Interviewer: The target is a bacterial SnoaL-like domain-containing protein: MTQEIVMDANAYDLSQKTAEIMRRYNDVFQRHDPSALAELVAEDCVIENTVPAPDGARHAGKEACVGLWTAIATQAGTRFDIEETFVAGDRATIRWRYFMTDGNSLRGVNLMRVADGRIVEAMGYVKG

The starting minibinder is: MKKTHLEKALEKLKKVKNTSEYYKLLAKYAPYLDYDEIIKLAKKYRKKKKKGGFSKDDKSEYLN

Backbone model:
């Protein structure tokens, strides 16, 4: 019986699919090019922004999520350094440093979830 | 007298007929718009689309 092999292959395949989505997502910000977001973001996607306390601002639905990420990606003079992308199954964490136009920076992490090949959740946290 | 980039984008939004056209419009204008302007454009498109059906219970503090 191949039950054990099938379970391992499924977990590996899911993680690989998630990693490719994260690579394309990260490229949006690395290249300041939001064009992939329309394909990457689910219709029912939700973002919880890094502020304000206690929950962060909630952005629900594809248009709001793509709007927010587009605004971030196209802001001239800013830069993201991706410190790590860790993937397990349909979830990922992305650790990043964000350089603002005034030269200051902050560090954060996004908790990401995918479903059916698209981003359905992104919860953002920054160091206080 | 002179139209802003947001005013130009909103005028073109009136002619958008599908999701693909909207995202092409957004990509064209986004480099010239600030965050609040992009969110305004997105909200206007969502109302035009009517398929969103989402509640408007976003929190009052919505900046990055």
């Amino acid at each position: 019986m191949t039950q054990e092999i099938v379970m391992d292959a499924n977990a590996y395949d899911l993680s690989q699919k998630t990693a490719e989505i994260m690579r394309r997502y990260n490229d949006v910000f690395q290249r300041h090019d939001p064009s992939a977001l329309a394909e990457l973001v689910a219709e029912d996607c939700v973002i919880e922004n890094t502020v304000p306390a206690p929950d962060g601002a909630r952005h629900a639905g594809k248009e709001a999520c793509v709007g927010l990420w587009t605004a971030i990606a196209t802001q001239a003079g800013t830069r993201f350094d991706i410190e790590e992308t860790f993937v397990a199954g349909d979830r990922a964490t992305i650790r990043w440093r964000y350089f603002m136009t005034d030269g200051n920076s902050l560090r954060g992490v996004n908790l990401m979830r995918v479903a059916d090949g698209r981003i359905v959740e992104a919860m953002g946290y920054v160091k206080g | 007298m002179k139209k802003t980039h947001l005013e130009k984008a909103l005028e073109k939004l009136k002619k958008v007929k599908n999701t693909s056209e909207y995202y092409k419009l957004l990509a064209k204008y986004a480099p010239y718009l600030d965050y609040d302007e992009i969110i305004k454009l997105a909200k206007k498109y969502r109302k035009k689309k009517k398929k969103g059906g989402f509640s408007k219970d976003d929190k009052s503090e919505y900046l990055n």

Designer: All structures and changes in binding here come from prediction, not measurement.

Interviewer: The first round pairs Lys49→His with Phe54→Leu. What do the original residues touch?

Designer: Binder Lys49, in helix 3, forms salt bridges with target Glu43 and Glu63, while Phe54 sits in a loop without lasting contact. Predicted binding is much weaker, with no reliable placement on the target. Shorter, mostly uncharged histidine probably cannot keep those bridges, though Leu54 may contribute.

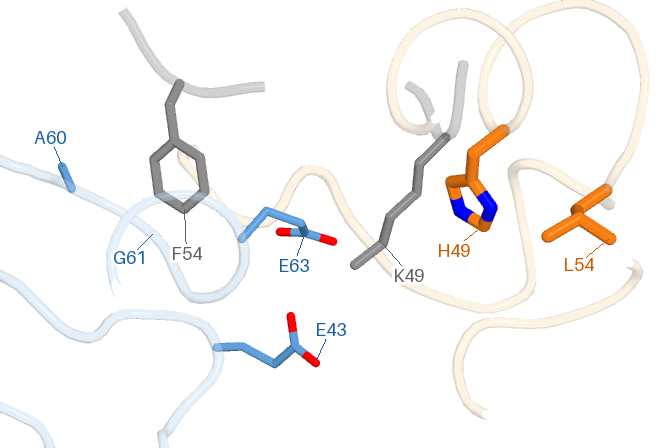
Lys49→His and Phe54→Leu with target Glu43, Ala60, Gly61 and Glu63; old side chains are gray, new ones orange and target residues blue. Each close-up shows one of several predicted models, with close polar atoms joined by dashes; the text follows the consensus of the predictions, so the two can differ.

Interviewer: What about Arg46→Leu?

Designer: This helix 3 arginine has no consistent target contact. The variant is predicted to bind far more weakly and finds no convincing position. The contacts don't explain why.

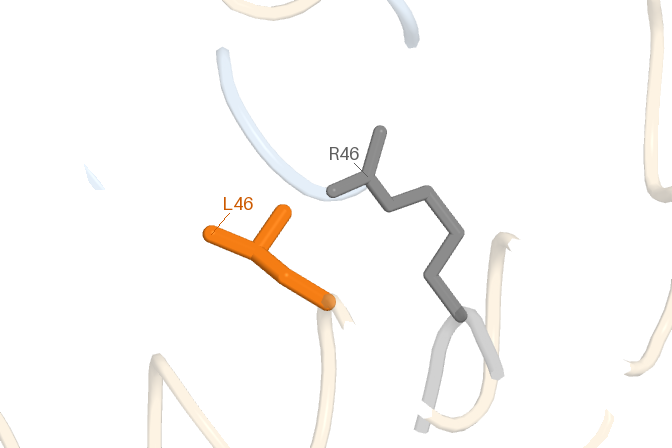
Arg46→Leu laid onto the parent's pose, with no target residue close enough to draw.

Interviewer: And Tyr22→Phe?

Designer: Binder Tyr22, in helix 2, also lacks a steady partner on the target. Removing its hydroxyl makes predicted binding much weaker and the placement uncertain. Perhaps the hydroxyl supports the binder's own fold, but that is a guess.

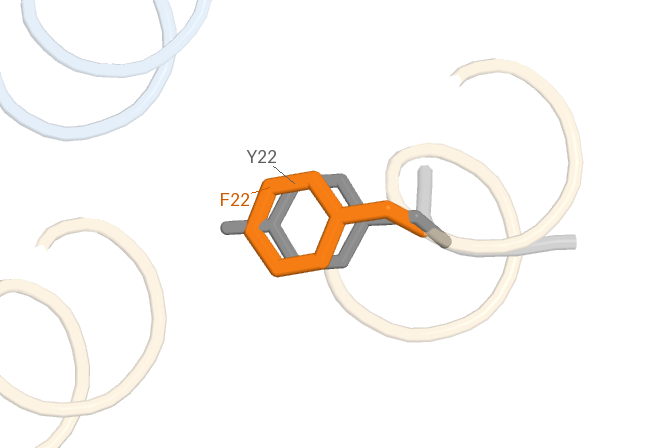
Tyr22→Phe, with no target residue within drawing range.

Interviewer: How does Ile38→Tyr fare with Leu63→Val?

Designer: Binder Ile38, in helix 3, rests against target Gly67 and Ala71; binder Leu63, in helix 4, makes no regular contact. Predicted binding weakens sharply, and no dependable complex emerges. Glycine and alanine let a helix approach closely, so a bulky tyrosine may hold the proteins apart, although it isn't tested alone.

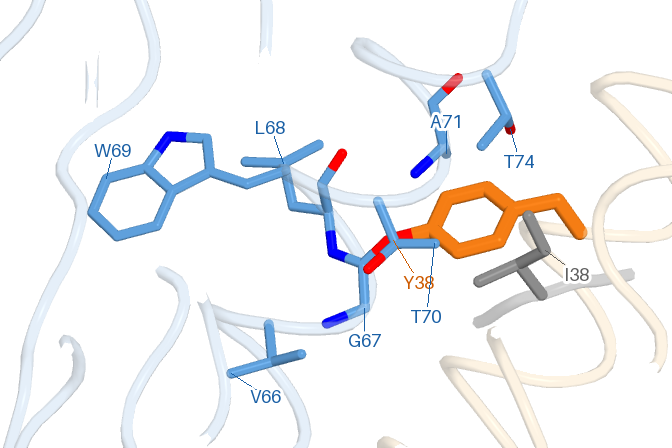
Ile38→Tyr laid onto the parent's pose, with the target helix around Gly67, Thr70 and Ala71.

Interviewer: Next come Thr19→Arg and Ala42→Thr.

Designer: Binder Thr19, in helix 2, has no stable contact, and Ala42, in helix 3, only grazes target Glu63. Predicted binding is stronger, so this becomes the parent, the design that later rounds build on.

Arg19 forms salt bridges with target Glu43 and Glu63, despite lying near the positive Lys62, and Thr42 settles against target Gly67. The binder shifts: its Ile38 trades target Gly67 for Thr70, its Arg46 meets target Glu63, and its Lys49 lets go of target Glu43. Charge pairing and a closer fit could both help.

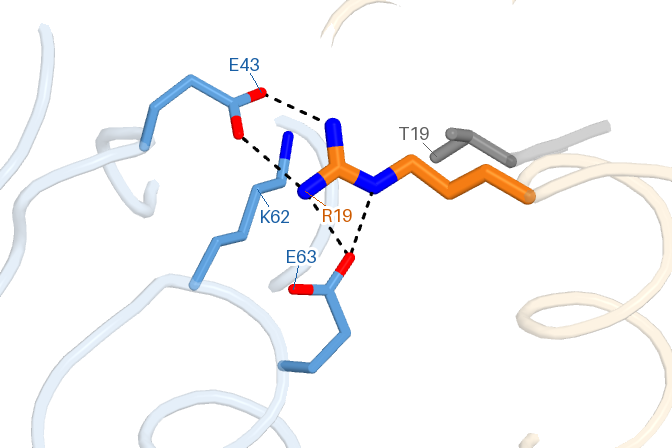
Thr19→Arg with target Glu43, Lys62 and Glu63.

Interviewer: What happens with Tyr62→Ser?

Designer: Binder Tyr62, in helix 4, has no sustained contact with the target. Predicted binding is about the same, and the parent stays. Serine makes no contact either, so the ring seems dispensable.

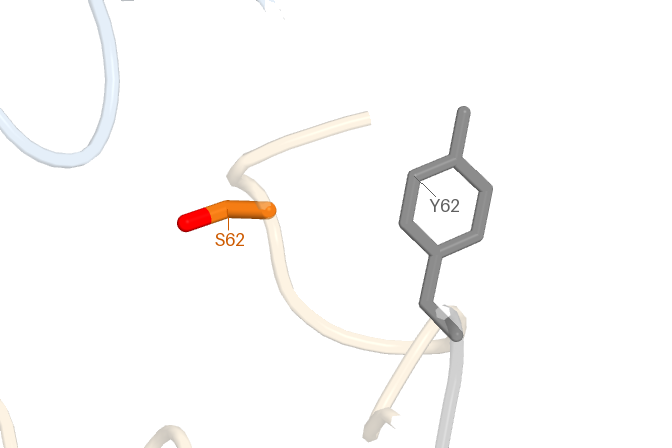
Tyr62→Ser with the parent laid onto the new pose, and no target residue near enough to draw.

Interviewer: And Arg19→His together with Leu26→Tyr?

Designer: Binder Arg19 bridges target Glu43 and Glu63, and Leu26, also in helix 2, leans on target Thr70. This pair is predicted to bind much more weakly, with no trustworthy arrangement. Histidine lacks arginine's reach and dependable charge, while tyrosine may crowd the target helix. Either could be responsible.

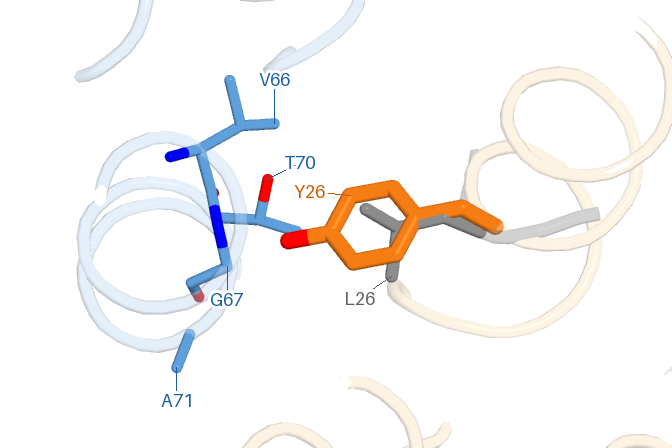
Leu26→Tyr laid onto the parent's pose, with target Val66, Gly67, Thr70 and Ala71.

Interviewer: What do Ala30→Leu and Tyr35→Trp do?

Designer: Binder Ala30, in helix 2, touches target Thr74 and hydrogen-bonds to it through the backbone. Binder Tyr35, in helix 3, covers target Leu68, Ala71 and Ile72. Predicted binding is far weaker, and the binder has no clear seat. Both replacements are larger, so I suspect crowding at one site or both.

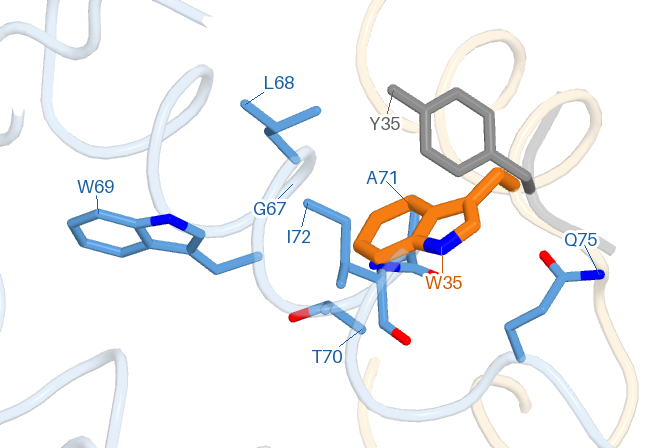
Tyr35→Trp laid onto the parent's pose, with target residues including Leu68, Ala71, Ile72 and Gln75.

Interviewer: How about Arg19→Tyr with Ile38→Gln?

Designer: Arg19 supplies its bridges to the target's glutamates, and binder Ile38 lies against target Thr70 and Ala71. The result is much weaker predicted binding, without a well-defined complex. Tyrosine cannot form salt bridges, and glutamine puts a polar amide where a hydrocarbon fitted. Both are plausible costs.

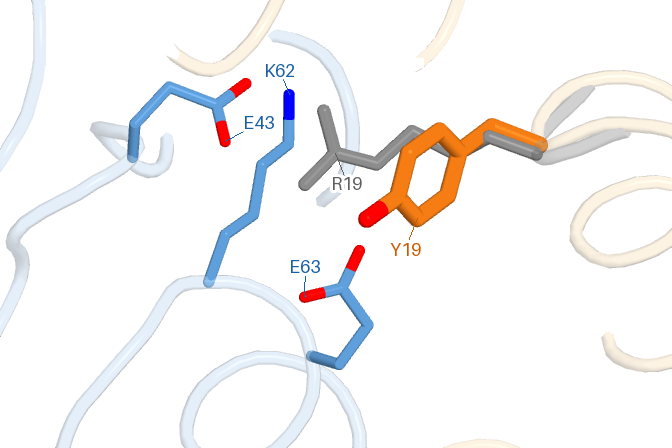
Arg19→Tyr laid onto the parent's pose, with target Glu43, Lys62 and Glu63.

Interviewer: The next round combines Thr42→Phe and Lys49→Arg.

Designer: Binder Thr42 sits against target Gly67, and Lys49 pairs with target Glu63. The variant is predicted to bind far more weakly, and its position is unresolved. Since arginine keeps the positive charge, the likelier problem is a phenyl ring in the narrow space over the glycine, though arginine's shape could matter too.

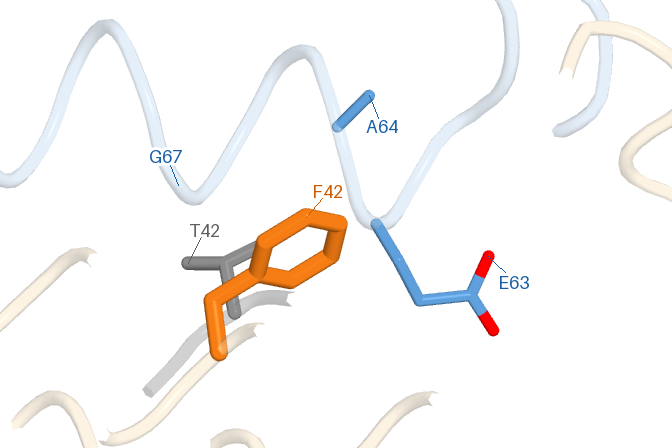
Thr42→Phe with target Glu63, Ala64 and Gly67.

Interviewer: And Tyr23→Phe with Lys49→Glu?

Designer: Binder Tyr23, in helix 2, lies across target Ala38, Lys62 and Val66, while Lys49 has its bridge to target Glu63. Predicted binding is much weaker, with no credible placement. The new glutamate probably repels the target's acidic patch, but the missing tyrosine hydroxyl may also count.

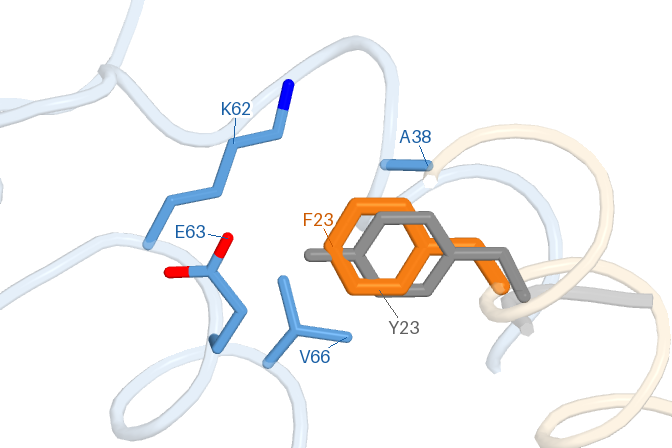
Tyr23→Phe with target Ala38, Lys62, Glu63 and Val66.

Interviewer: What comes of Ile38→Val and Lys56→Asn?

Designer: Binder Ile38 contacts target Thr70 and Ala71; Lys56 is a loop residue with no steady partner. This version is predicted to bind more tightly and becomes the parent. Val38 keeps the same neighbours, and Asn56 gains none. A compact hydrophobic side chain may fit best here, consistent with the tyrosine and glutamine rounds, but the loop mutation could share the credit.

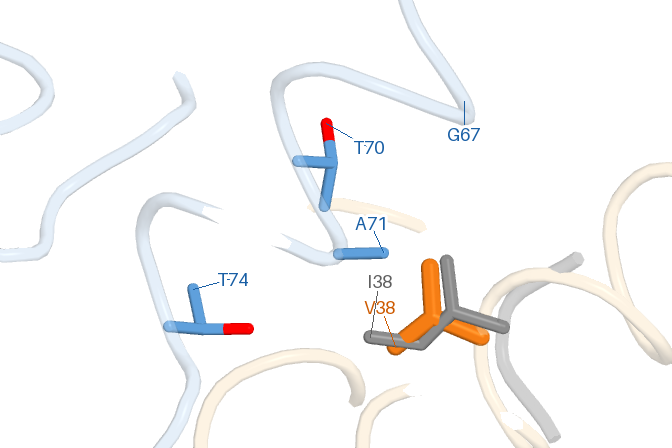
Ile38→Val with target Gly67, Thr70, Ala71 and Thr74.

Interviewer: What about Leu41→Phe?

Designer: Binder Leu41, in helix 3, doesn't engage the target consistently. Predicted binding is stronger, and the mutation is carried forward. Phe41 makes no lasting contact either, so any benefit is presumably indirect, perhaps through firmer packing inside the binder.

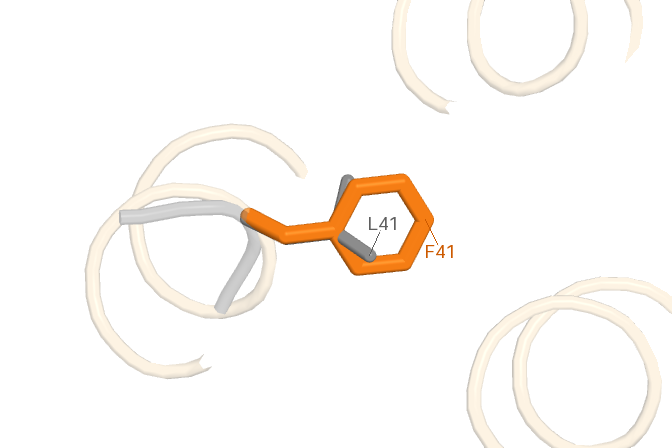
Leu41→Phe, with no target residue close enough to show.

Interviewer: Then Ala27→Val and Lys43→Glu?

Designer: Binder Ala27, in helix 2, just brushes target Pro34 and Ser35, and binder Lys43, in helix 3, has no regular contact. Together the mutations give stronger predicted binding, making a new parent.

Val27 now fits against Pro34 and Ser35, while the binder's new Glu43 has no target partner. Binder Ile39 gains target Leu68 and binder Arg46 gains target Ala64, though binder Pro31 loses target Thr74. Valine plausibly fills a gap that alanine leaves, but its effect isn't separated from the charge reversal.

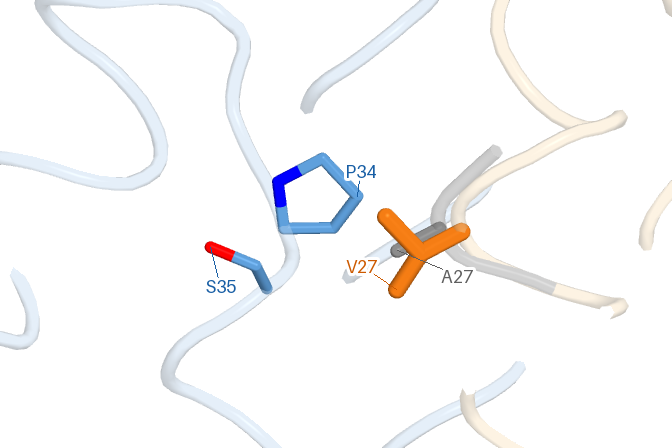
Ala27→Val with target Pro34 and Ser35.

Interviewer: How do Ile39→Leu and Gly52→Arg compare?

Designer: Binder Ile39, in helix 3, touches target Leu68 and Ala71; Gly52, in a loop, has no persistent contact. Predicted binding is essentially unchanged, so the parent stands. Leu39 keeps only Ala71, and Arg52 finds no partner. The site appears to tolerate a similar hydrophobic side chain.

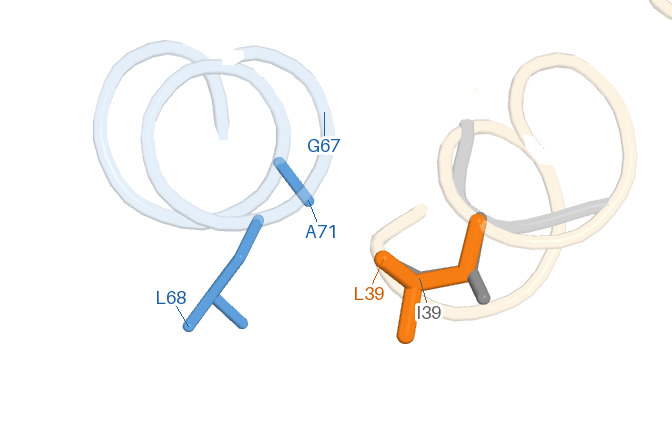
Ile39→Leu with target Gly67, Leu68 and Ala71.

Interviewer: And Ile39→Leu paired with Tyr23→Leu?

Designer: Ile39 has those same neighbours. Binder Tyr23 lies against target Ala38, Lys62 and Val66, and in this parent also hydrogen-bonds to Glu63. The variant is predicted to bind more weakly and is dropped.

Leu23 only skims Ala38 and Val66, with no hydrogen bond, whereas Leu39 reaches both Leu68 and Ala71. Binder Tyr35 picks up target Ile72, and binder Val27 loses target Pro34. Because Leu39 seems tolerated in the previous round, losing the tyrosine's ring and hydroxyl is the likelier cause.

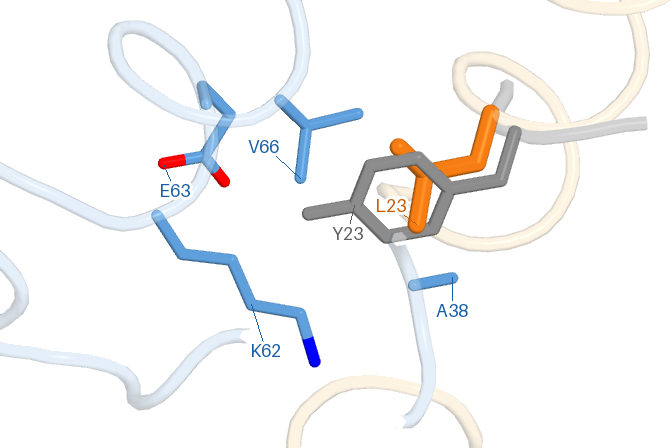
Tyr23→Leu with target Ala38, Lys62, Glu63 and Val66.

Interviewer: Which design is best overall?

Designer: The parent carrying Thr19→Arg, Ala27→Val, Ile38→Val, Leu41→Phe, Ala42→Thr, Lys43→Glu and Lys56→Asn. It is predicted to bind much more tightly than the start, with a confidently modelled interface.

Its sequence is: MKKTHLEKALEKLKKVKNRSEYYKLLVKYAPYLDYDEVIKFTEKYRKKKKKGGFSNDDKSEYLN

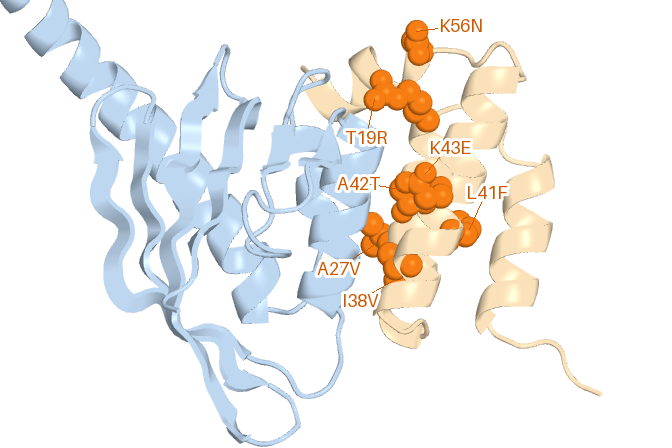
The final complex, with the target pale blue, the binder pale orange and side chains that differ from the start as orange spheres.

Interviewer: So what does this target want from a binder?

Designer: The predictions favor two helices fitted closely against the target helix that includes Lys62 through Thr74. The target's acidic patch suits long, positive side chains: binder Arg19 for Glu43 and Glu63, and Lys49 for Glu63, with Tyr45 and Arg46 alongside. Binder position 23 favors tyrosine, whose ring covers target Ala38, Lys62 and Val66 while its hydroxyl can reach Glu63.

Near target Gly67, Thr70, Ala71 and Thr74, compact side chains fare best: binder Thr42, Val38 and Ala30. Hydrophobic contacts complete the interface, with binder Val27 against target Pro34 and Ser35, Leu26 against target Thr70, and Tyr35 and Ile39 against target Leu68 and Ala71.

The predictions argue against large rings at binder positions 38 and 42, extra bulk at 26, 30 and 35, and giving up the positive charge at 19 or 49, though all those warnings come from paired mutations. They also favor keeping binder Tyr22 and choosing Phe41, so a residue can matter without steadily touching the target.